# Fitting a minibinder to a cysteine dioxygenase family protein

Let us begin with a histidine. It sat near the end of a helix on our target, a cysteine dioxygenase family protein from Actinocorallia, in a site assembled from that helix, several loops and nearby strands. Facing it was a 90-residue minibinder. All the structures and outcomes you will hear about were computed, and none was measured.

Here was the target: MTVTATDTGTRALSARARSLAEDSAEWLHRVRLDPQGRWYERLHADADHEVWIISWLPGQSTGFHDHGGSAGAFAVVLGELQEALPEGPDVRTLEGGQVRGFGGHHVHDVRNVSGAPAVSVHVYAPPLSRMNRYDLDESGELVTLRSESAEDW

And here was the starting binder: MAKLKGAFDVDNIDEVIEAFDEFLEENFGPEKAEKLKENVRDQLEFYYDKYQRAKENGAESEEELREVKREIVKMLAFLLIMMVEKNRRQ

Folding the sequences together gives this model.
């Protein structure tokens, strides 16, 4: 099975994230809560894609970031998460069972603004090799804070 | 949840942690309780250490103890929701 970074590939990534969320009994026992930052663990990796599971205590977030050219999808398994885009004040809330797919140039900030822990599963194709992290300047433009590579995860 | 209600009446962190441990053992048995504690071990250790540091520095411990109790309730809620979700998928 091949997962691609095209629009068709984004639907495949979303379907895979949904399937992993539906099979969460196979991996939920691995999840931990980390008060010092999001907890995450790679559940699967091969040449075509990788899968991460992430927990989020209230207030934990990614900050604005990209995915180094990889397309992706994530599904919320427990709790809820908000996705914000650099362009607008509007946010998207995802609850358990909901999935968000995106192309290789997507920049977003994902955050747990609720009062309870959240758990999500994330799929990327190709596997993440780089991630740039951003802040917004006074005009709303992205300013690179740092770049990370796969060795940092 | 009778043991957890008693935890809110106690005046120290060690009794709060003991009540948490006993609650898990009574509801899930000792083997599963031990595995479930791994899911929240870092959070438990973080708040235990935070409380002990505050106590050593002479800070007011009543508010810190309330914080720990609130986090214990959140941990229990997480573990219960996780178990419900795991059972629904089987």
């Amino acid at each position: 099975m091949t997962v691609t970074a095209t629009d068709t590939g984004t639907r495949a990534l979303s379907a895979r994230a949904r399937s992993l969320a539906e099979d969460s009994a196979e991996w939920l026992h691995r999840v931990r809560l980390d008060p010092q930052g999001r907890w995450y663990e790679r559940l699967h990796a091969d040449a075509d894609h990788e899968v991460w599971i992430i927990s989020w205590l209230p207030g934990q977030s990614t900050g604005f970031h990209d995915h180094g050219g990889s397309a992706g999808a994530f599904a919320v398994v427990l709790g809820e998460l908000q996705e914000a885009l650099p362009e607008g004040p509007d946010v998207r809330t995802l609850e358990g069972g909901q999935v968000r797919g995106f192309g290789g140039h997507h920049v977003h900030d994902v955050r747990n603004v609720s009062g309870a822990p959240a758990v999500s599963v994330h799929v990327y194709a190709p596997p993440l090799s780089r991630m740039n992290r951003y802040d917004l300047d006074e005009s709303g433009e992205l300013v690179t804070l740092r770049s990370e590579s796969a060795e940092d995860w | 949840m009778a043991k957890l209600k008693g935890a809110f009446d106690v005046d120290n962190i060690d009794e709060v942690i003991e009540a948490f441990d006993e609650f898990l053992e009574e509801n899930f048995g000792p083997e599963k309780a031990e595995k479930l504690k791994e899911n929240v071990r870092d959070q438990l250790e973080f708040y235990y250490d935070k409380y002990q540091r505050a106590k050593e520095n002479g800070a007011e411990s009543e508010e810190e103890l309330r914080e720990v109790k609130r986090e214990i309730v959140k941990m229990l809620a997480f573990l219960l929701i996780m178990m419900v979700e795991k059972n629904r998928r089987q």

That histidine was the target's His29. In the starting model, the binder's third helix brought Asn39 to the backbone of His29 and Val31, and Glu38 to the target's Arg32. Its fourth helix laid Phe78, Ile81 and Met82 across a largely nonpolar surface including the target's Leu28, Leu33 and Leu78. Each round made one or more swaps in the running best and was judged against it.

## Round 1: K86L

Predicted binding to the target, given K86L, dropped sharply. Lys86, on the binder's fourth helix, had rested against the target's Ala25; with leucine, the binder could not be placed reliably. Leucine might seem a natural partner for alanine, so that contact did not explain the loss. We kept the starting design.

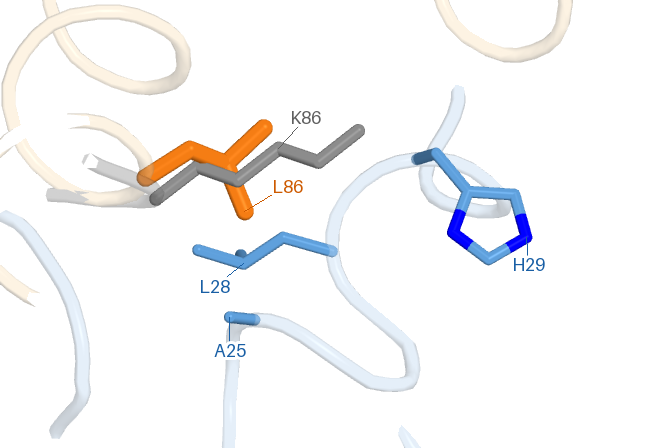
K86L near the target's Ala25, Leu28 and His29, with the old side chain in gray, the new one in orange and target residues in blue. Each close-up shows one of several predicted models, with close polar atoms joined by dashes; the text follows the consensus of the predictions, so the two can differ.

## Round 2: K74M

Introduced into this binder, K74M was a large improvement for predicted binding. Lys74, on the fourth helix, had only grazed the target's Gly115, whereas methionine settled against Leu57, Pro58 and Pro117. A flexible, uncharged chain probably suited those nonpolar loop residues better.

The whole binder also shifted. Its Phe28 reached the target's Ala25 and Leu28, and its Lys32 reached Glu26. It gave up the Glu38 salt bridge to the target's Arg32 and a backbone hydrogen bond between Asn39 and the target's Leu33, but its Arg41 also escaped the like charge of Arg32. This became the running best.

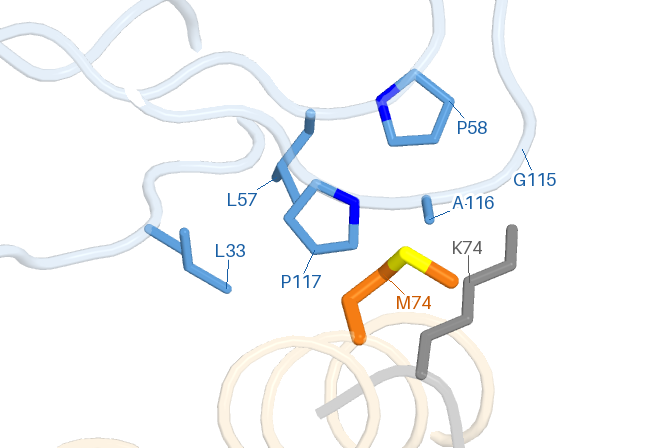
K74M among the target's Leu57, Pro58, Gly115 and Pro117.

## Round 3: M82Y

On this prediction, M82Y would make binding much weaker. Met82, on the fourth helix, had nestled against the target's Leu28 and Leu78, and the tyrosine variant had no dependable placement. Perhaps a rigid ring could not follow those leucines as methionine did. Methionine stayed.

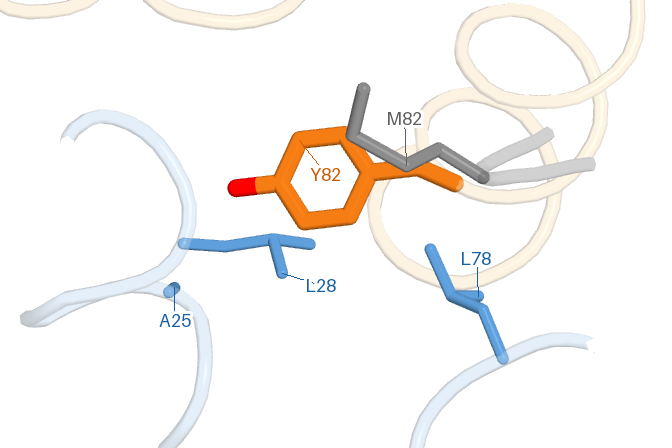
M82Y beside the target's Ala25, Leu28 and Leu78.

## Round 4: K32L/M82V

Following K32L/M82V, the binder was predicted to bind far more weakly. Its position on the target became uncertain. Lys32, on the third helix, had leaned on the target's His29 and formed a salt bridge with Glu26, which leucine could not make. Valine at 82 offered less reach toward the two leucines. Either swap could have been responsible, and neither was kept.

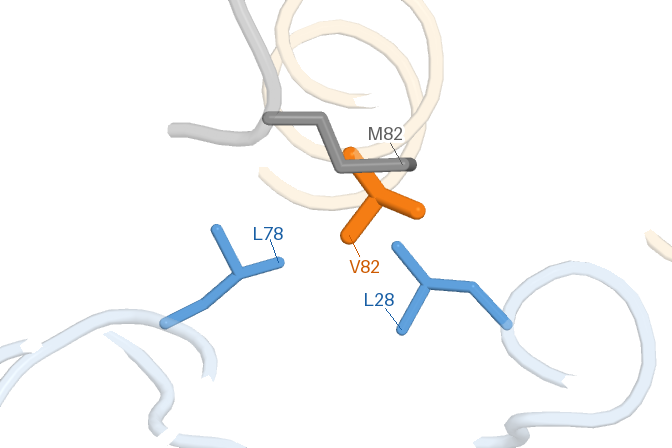
M82V next to the target's Leu28 and Leu78.

## Round 5: N39I

Binding, given N39I, fell steeply in the prediction. Asn39, on the third helix, had hydrogen-bonded to the target's Arg32 and to the backbone of His29 and Val31. Isoleucine's side chain could make no such bonds, which plausibly explained why no convincing arrangement emerged. We retained asparagine.

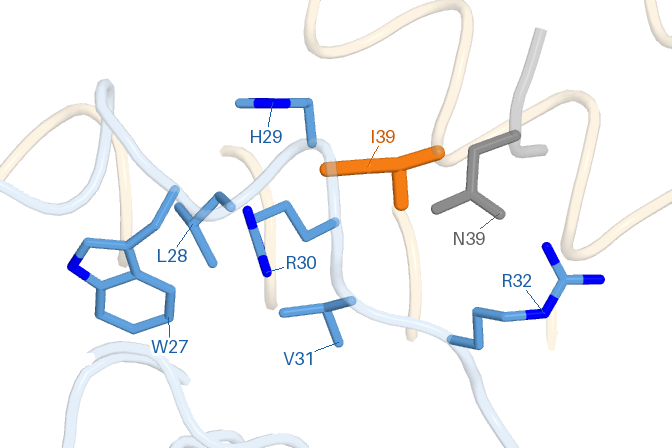
N39I, overlaid on the earlier pose, near the target's His29, Val31 and Arg32.

## Round 6: A77W/M82W

The pair A77W/M82W was a major setback for modelled binding. On the fourth helix, little Ala77 had sat against the target's Pro117, and Met82 against Leu28 and Leu78. With tryptophan at both positions, the docking was unreliable. Crowding seemed likely, though we could not assign it to either ring. Both swaps were dropped.

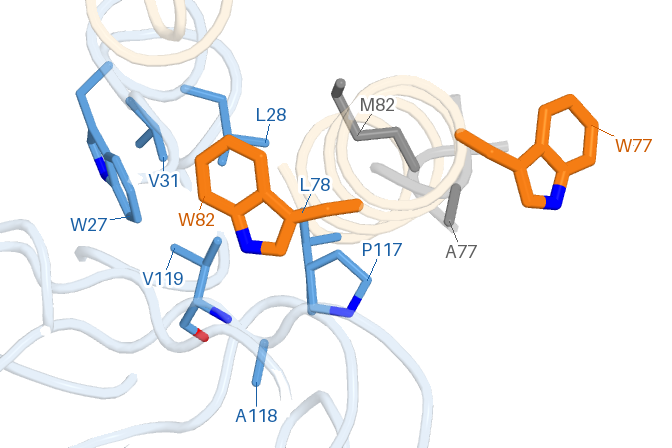
A77W/M82W, overlaid on the earlier pose, by the target's Leu28, Leu78 and Pro117.

## Round 7: F78M/R89Q

On this prediction, F78M/R89Q would weaken binding greatly. Notice that the binder's Phe78 had touched the target's own Leu78, along with Val31 and Leu33, while Arg89, at the end of the same helix, had only brushed Ala21, Val77, Gly96 and Gly97. The variant found no trustworthy placement. Losing a broad aromatic face was a plausible cause, but the swaps came together. The running best stood.

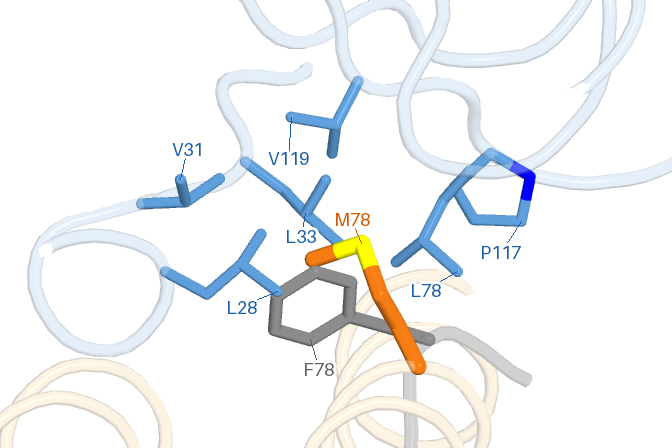
F78M facing the target's Val31, Leu33 and Leu78.

## Round 8: E85L

Following E85L, the binder was expected to hold the target much more weakly. Glu85, on the fourth helix, had lain against the target's Leu78, and the leucine variant could not be positioned with any certainty. Glutamate may have suited a partly exposed spot, offering carbon atoms to the target and its charge to water. It remained.

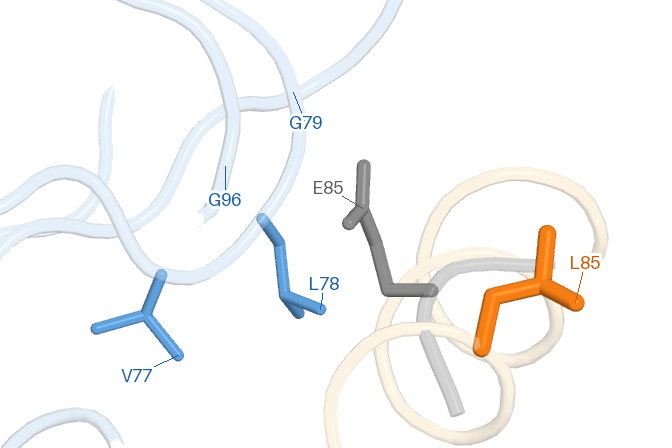
E85L, overlaid on the earlier pose, near the target's Val77, Leu78 and Gly96.

## Round 9: K32R

Computed binding, given K32R, dropped a long way. Arginine preserved the positive charge that the binder's Lys32 had presented to the target's Glu26, yet the model settled on no reliable complex. Charge alone was apparently insufficient; lysine's slimmer tip may have fitted better beside His29. We kept lysine.

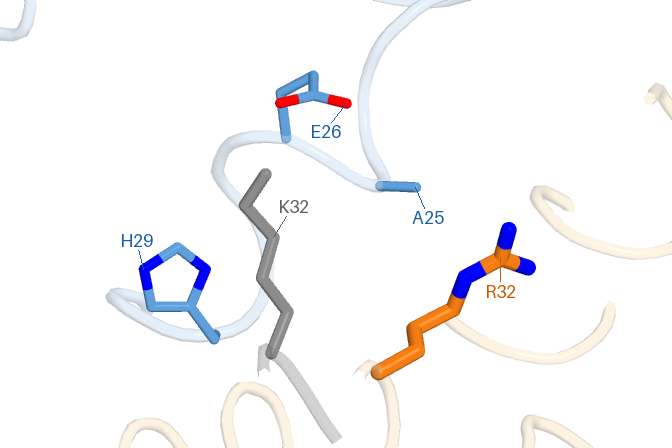
K32R, overlaid on the earlier pose, beside the target's Glu26 and His29.

## Round 10: E71Q/R89Q

Introduced together, E71Q/R89Q improved predicted binding. Both lay on the fourth helix. Gln71 touched the target's Pro35 just as glutamate had, while Gln89 let go of arginine's glancing contacts. Each swap removed a charge at the edge of the interface, but the contacts did not explain the gain, and neither could claim it alone. Both entered the running best.

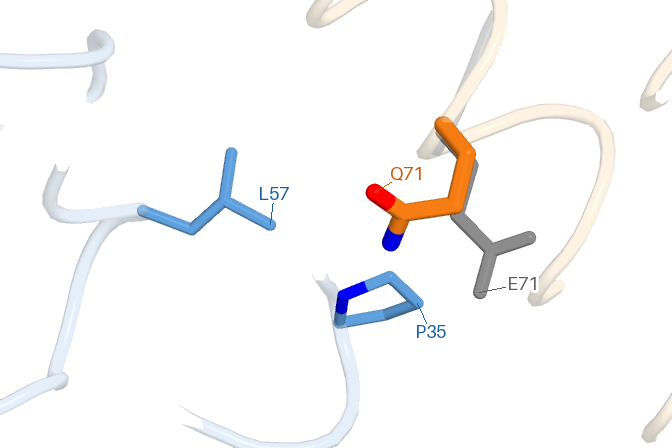
E71Q near the target's Pro35 and Leu57.

## Round 11: E31I

On this prediction, E31I would leave binding far weaker. Neither glutamate nor isoleucine at this third-helix position touched the target steadily. Elsewhere, however, the binder's Ala77 lost the target's Pro117, and its Glu85 lost Gly96. The effect was presumably indirect, perhaps through the seating of the helices. The swap was discarded.

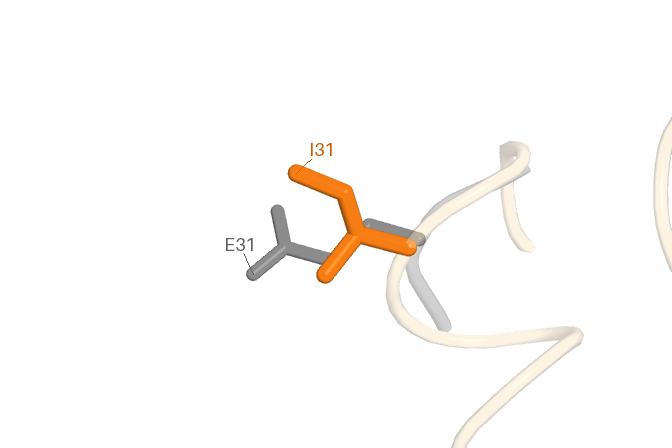
E31I, with no target residue close enough to be drawn.

## Round 12: I81A/M82Y

Following I81A/M82Y, the modelled binder bound much more weakly. On the fourth helix, Ile81 had spanned the target's Leu78, Ala116 and Pro117, with Met82 also touching Leu78. The variant's placement was doubtful. Alanine probably left a gap, but tyrosine had already been costly alone, so we could not blame the smaller residue. Neither went forward.

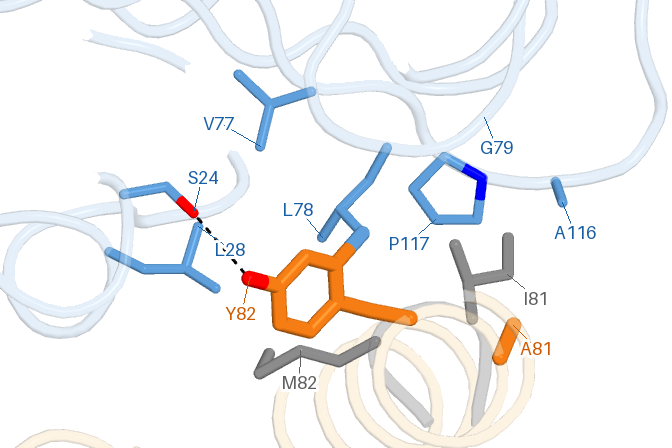
I81A/M82Y by the target's Leu28, Leu78, Ala116 and Pro117.

## Round 13: M75I

Predicted binding, given M75I, rose. Met75, on the fourth helix, had pressed against the target's Leu33, whereas isoleucine only skimmed it. So here a lighter contact accompanied a better result. The shorter, stiffer side chain may have let its neighbours settle, though the contacts did not show that. This became the running best.

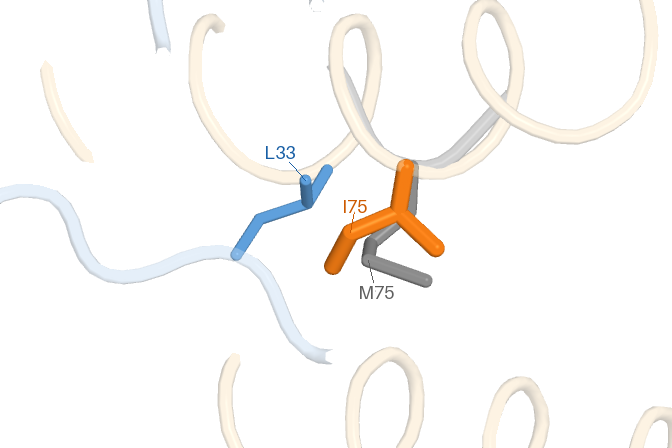
M75I beside the target's Leu33.

## Round 14: N39S

In this binder, N39S was a severe setback for expected binding. Serine kept the hydrogen bond to the target's Arg32 but lost those to the backbone of His29 and Val31. The binder's Tyr47 gained contact with Pro35, while its Ile81 left Pro117. Together with the isoleucine result, this suggested that position 39 needed both the polarity and the reach of asparagine, which stayed.

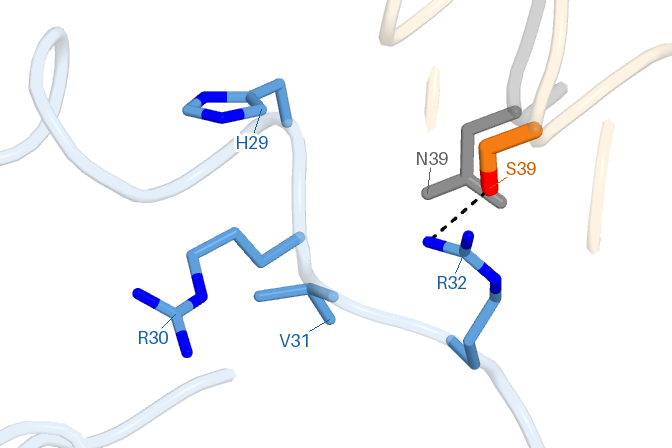
N39S near the target's His29, Val31 and Arg32.

## Round 15: M82Y

On this prediction, M82Y would again make binding much weaker. This time the binder's Tyr82 did touch the target's Leu28 and Leu78, just as methionine had. Sharing the same neighbours evidently did not guarantee the same fit, and the contacts alone offered no explanation. Methionine was retained.

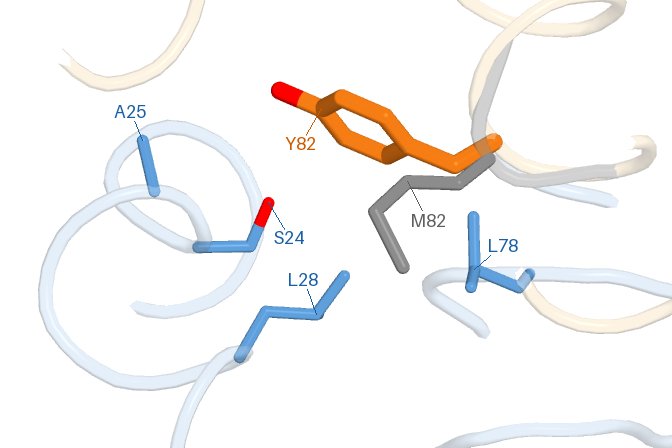
M82Y against the target's Leu28 and Leu78.

## What this target wanted

The best design overall came from round 13 and carried E71Q/K74M/M75I/R89Q. Its interface was modelled with confidence, and its predicted binding was far better than at the start.

Here was its sequence: MAKLKGAFDVDNIDEVIEAFDEFLEENFGPEKAEKLKENVRDQLEFYYDKYQRAKENGAESEEELREVKRQIVMILAFLLIMMVEKNRQQ

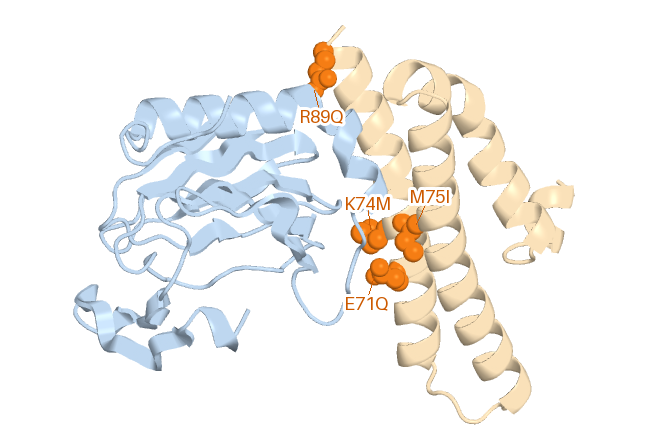
The whole final complex, with the target in pale blue, the binder in pale orange and the side chains that differ from the start as orange spheres.

So what should you take home? The predictions favored a mostly nonpolar face on the fourth helix: flexible Met74 against the target's Leu57, Pro58 and Pro117, and Met82 against Leu28 and Leu78. Between them sat small Ala77, aromatic Phe78 and branched Ile81, although none of these was tested alone.

On the third helix, they favored precise polar partners: Asn39 for the backbone of the target's His29 and Val31, and Lys32 for Glu26. Around the edges, they preferred isoleucine at 75 and glutamines at 71 and 89, taken as a pair.

They argued against tyrosine at 82, against shortening Asn39 or making it nonpolar, and against arginine at 32. They also warned against trading the binder's Glu31, Glu85 or Lys86 for greasy residues. In these models, removing a charge paid off most where the new side chain found a nonpolar patch to settle into.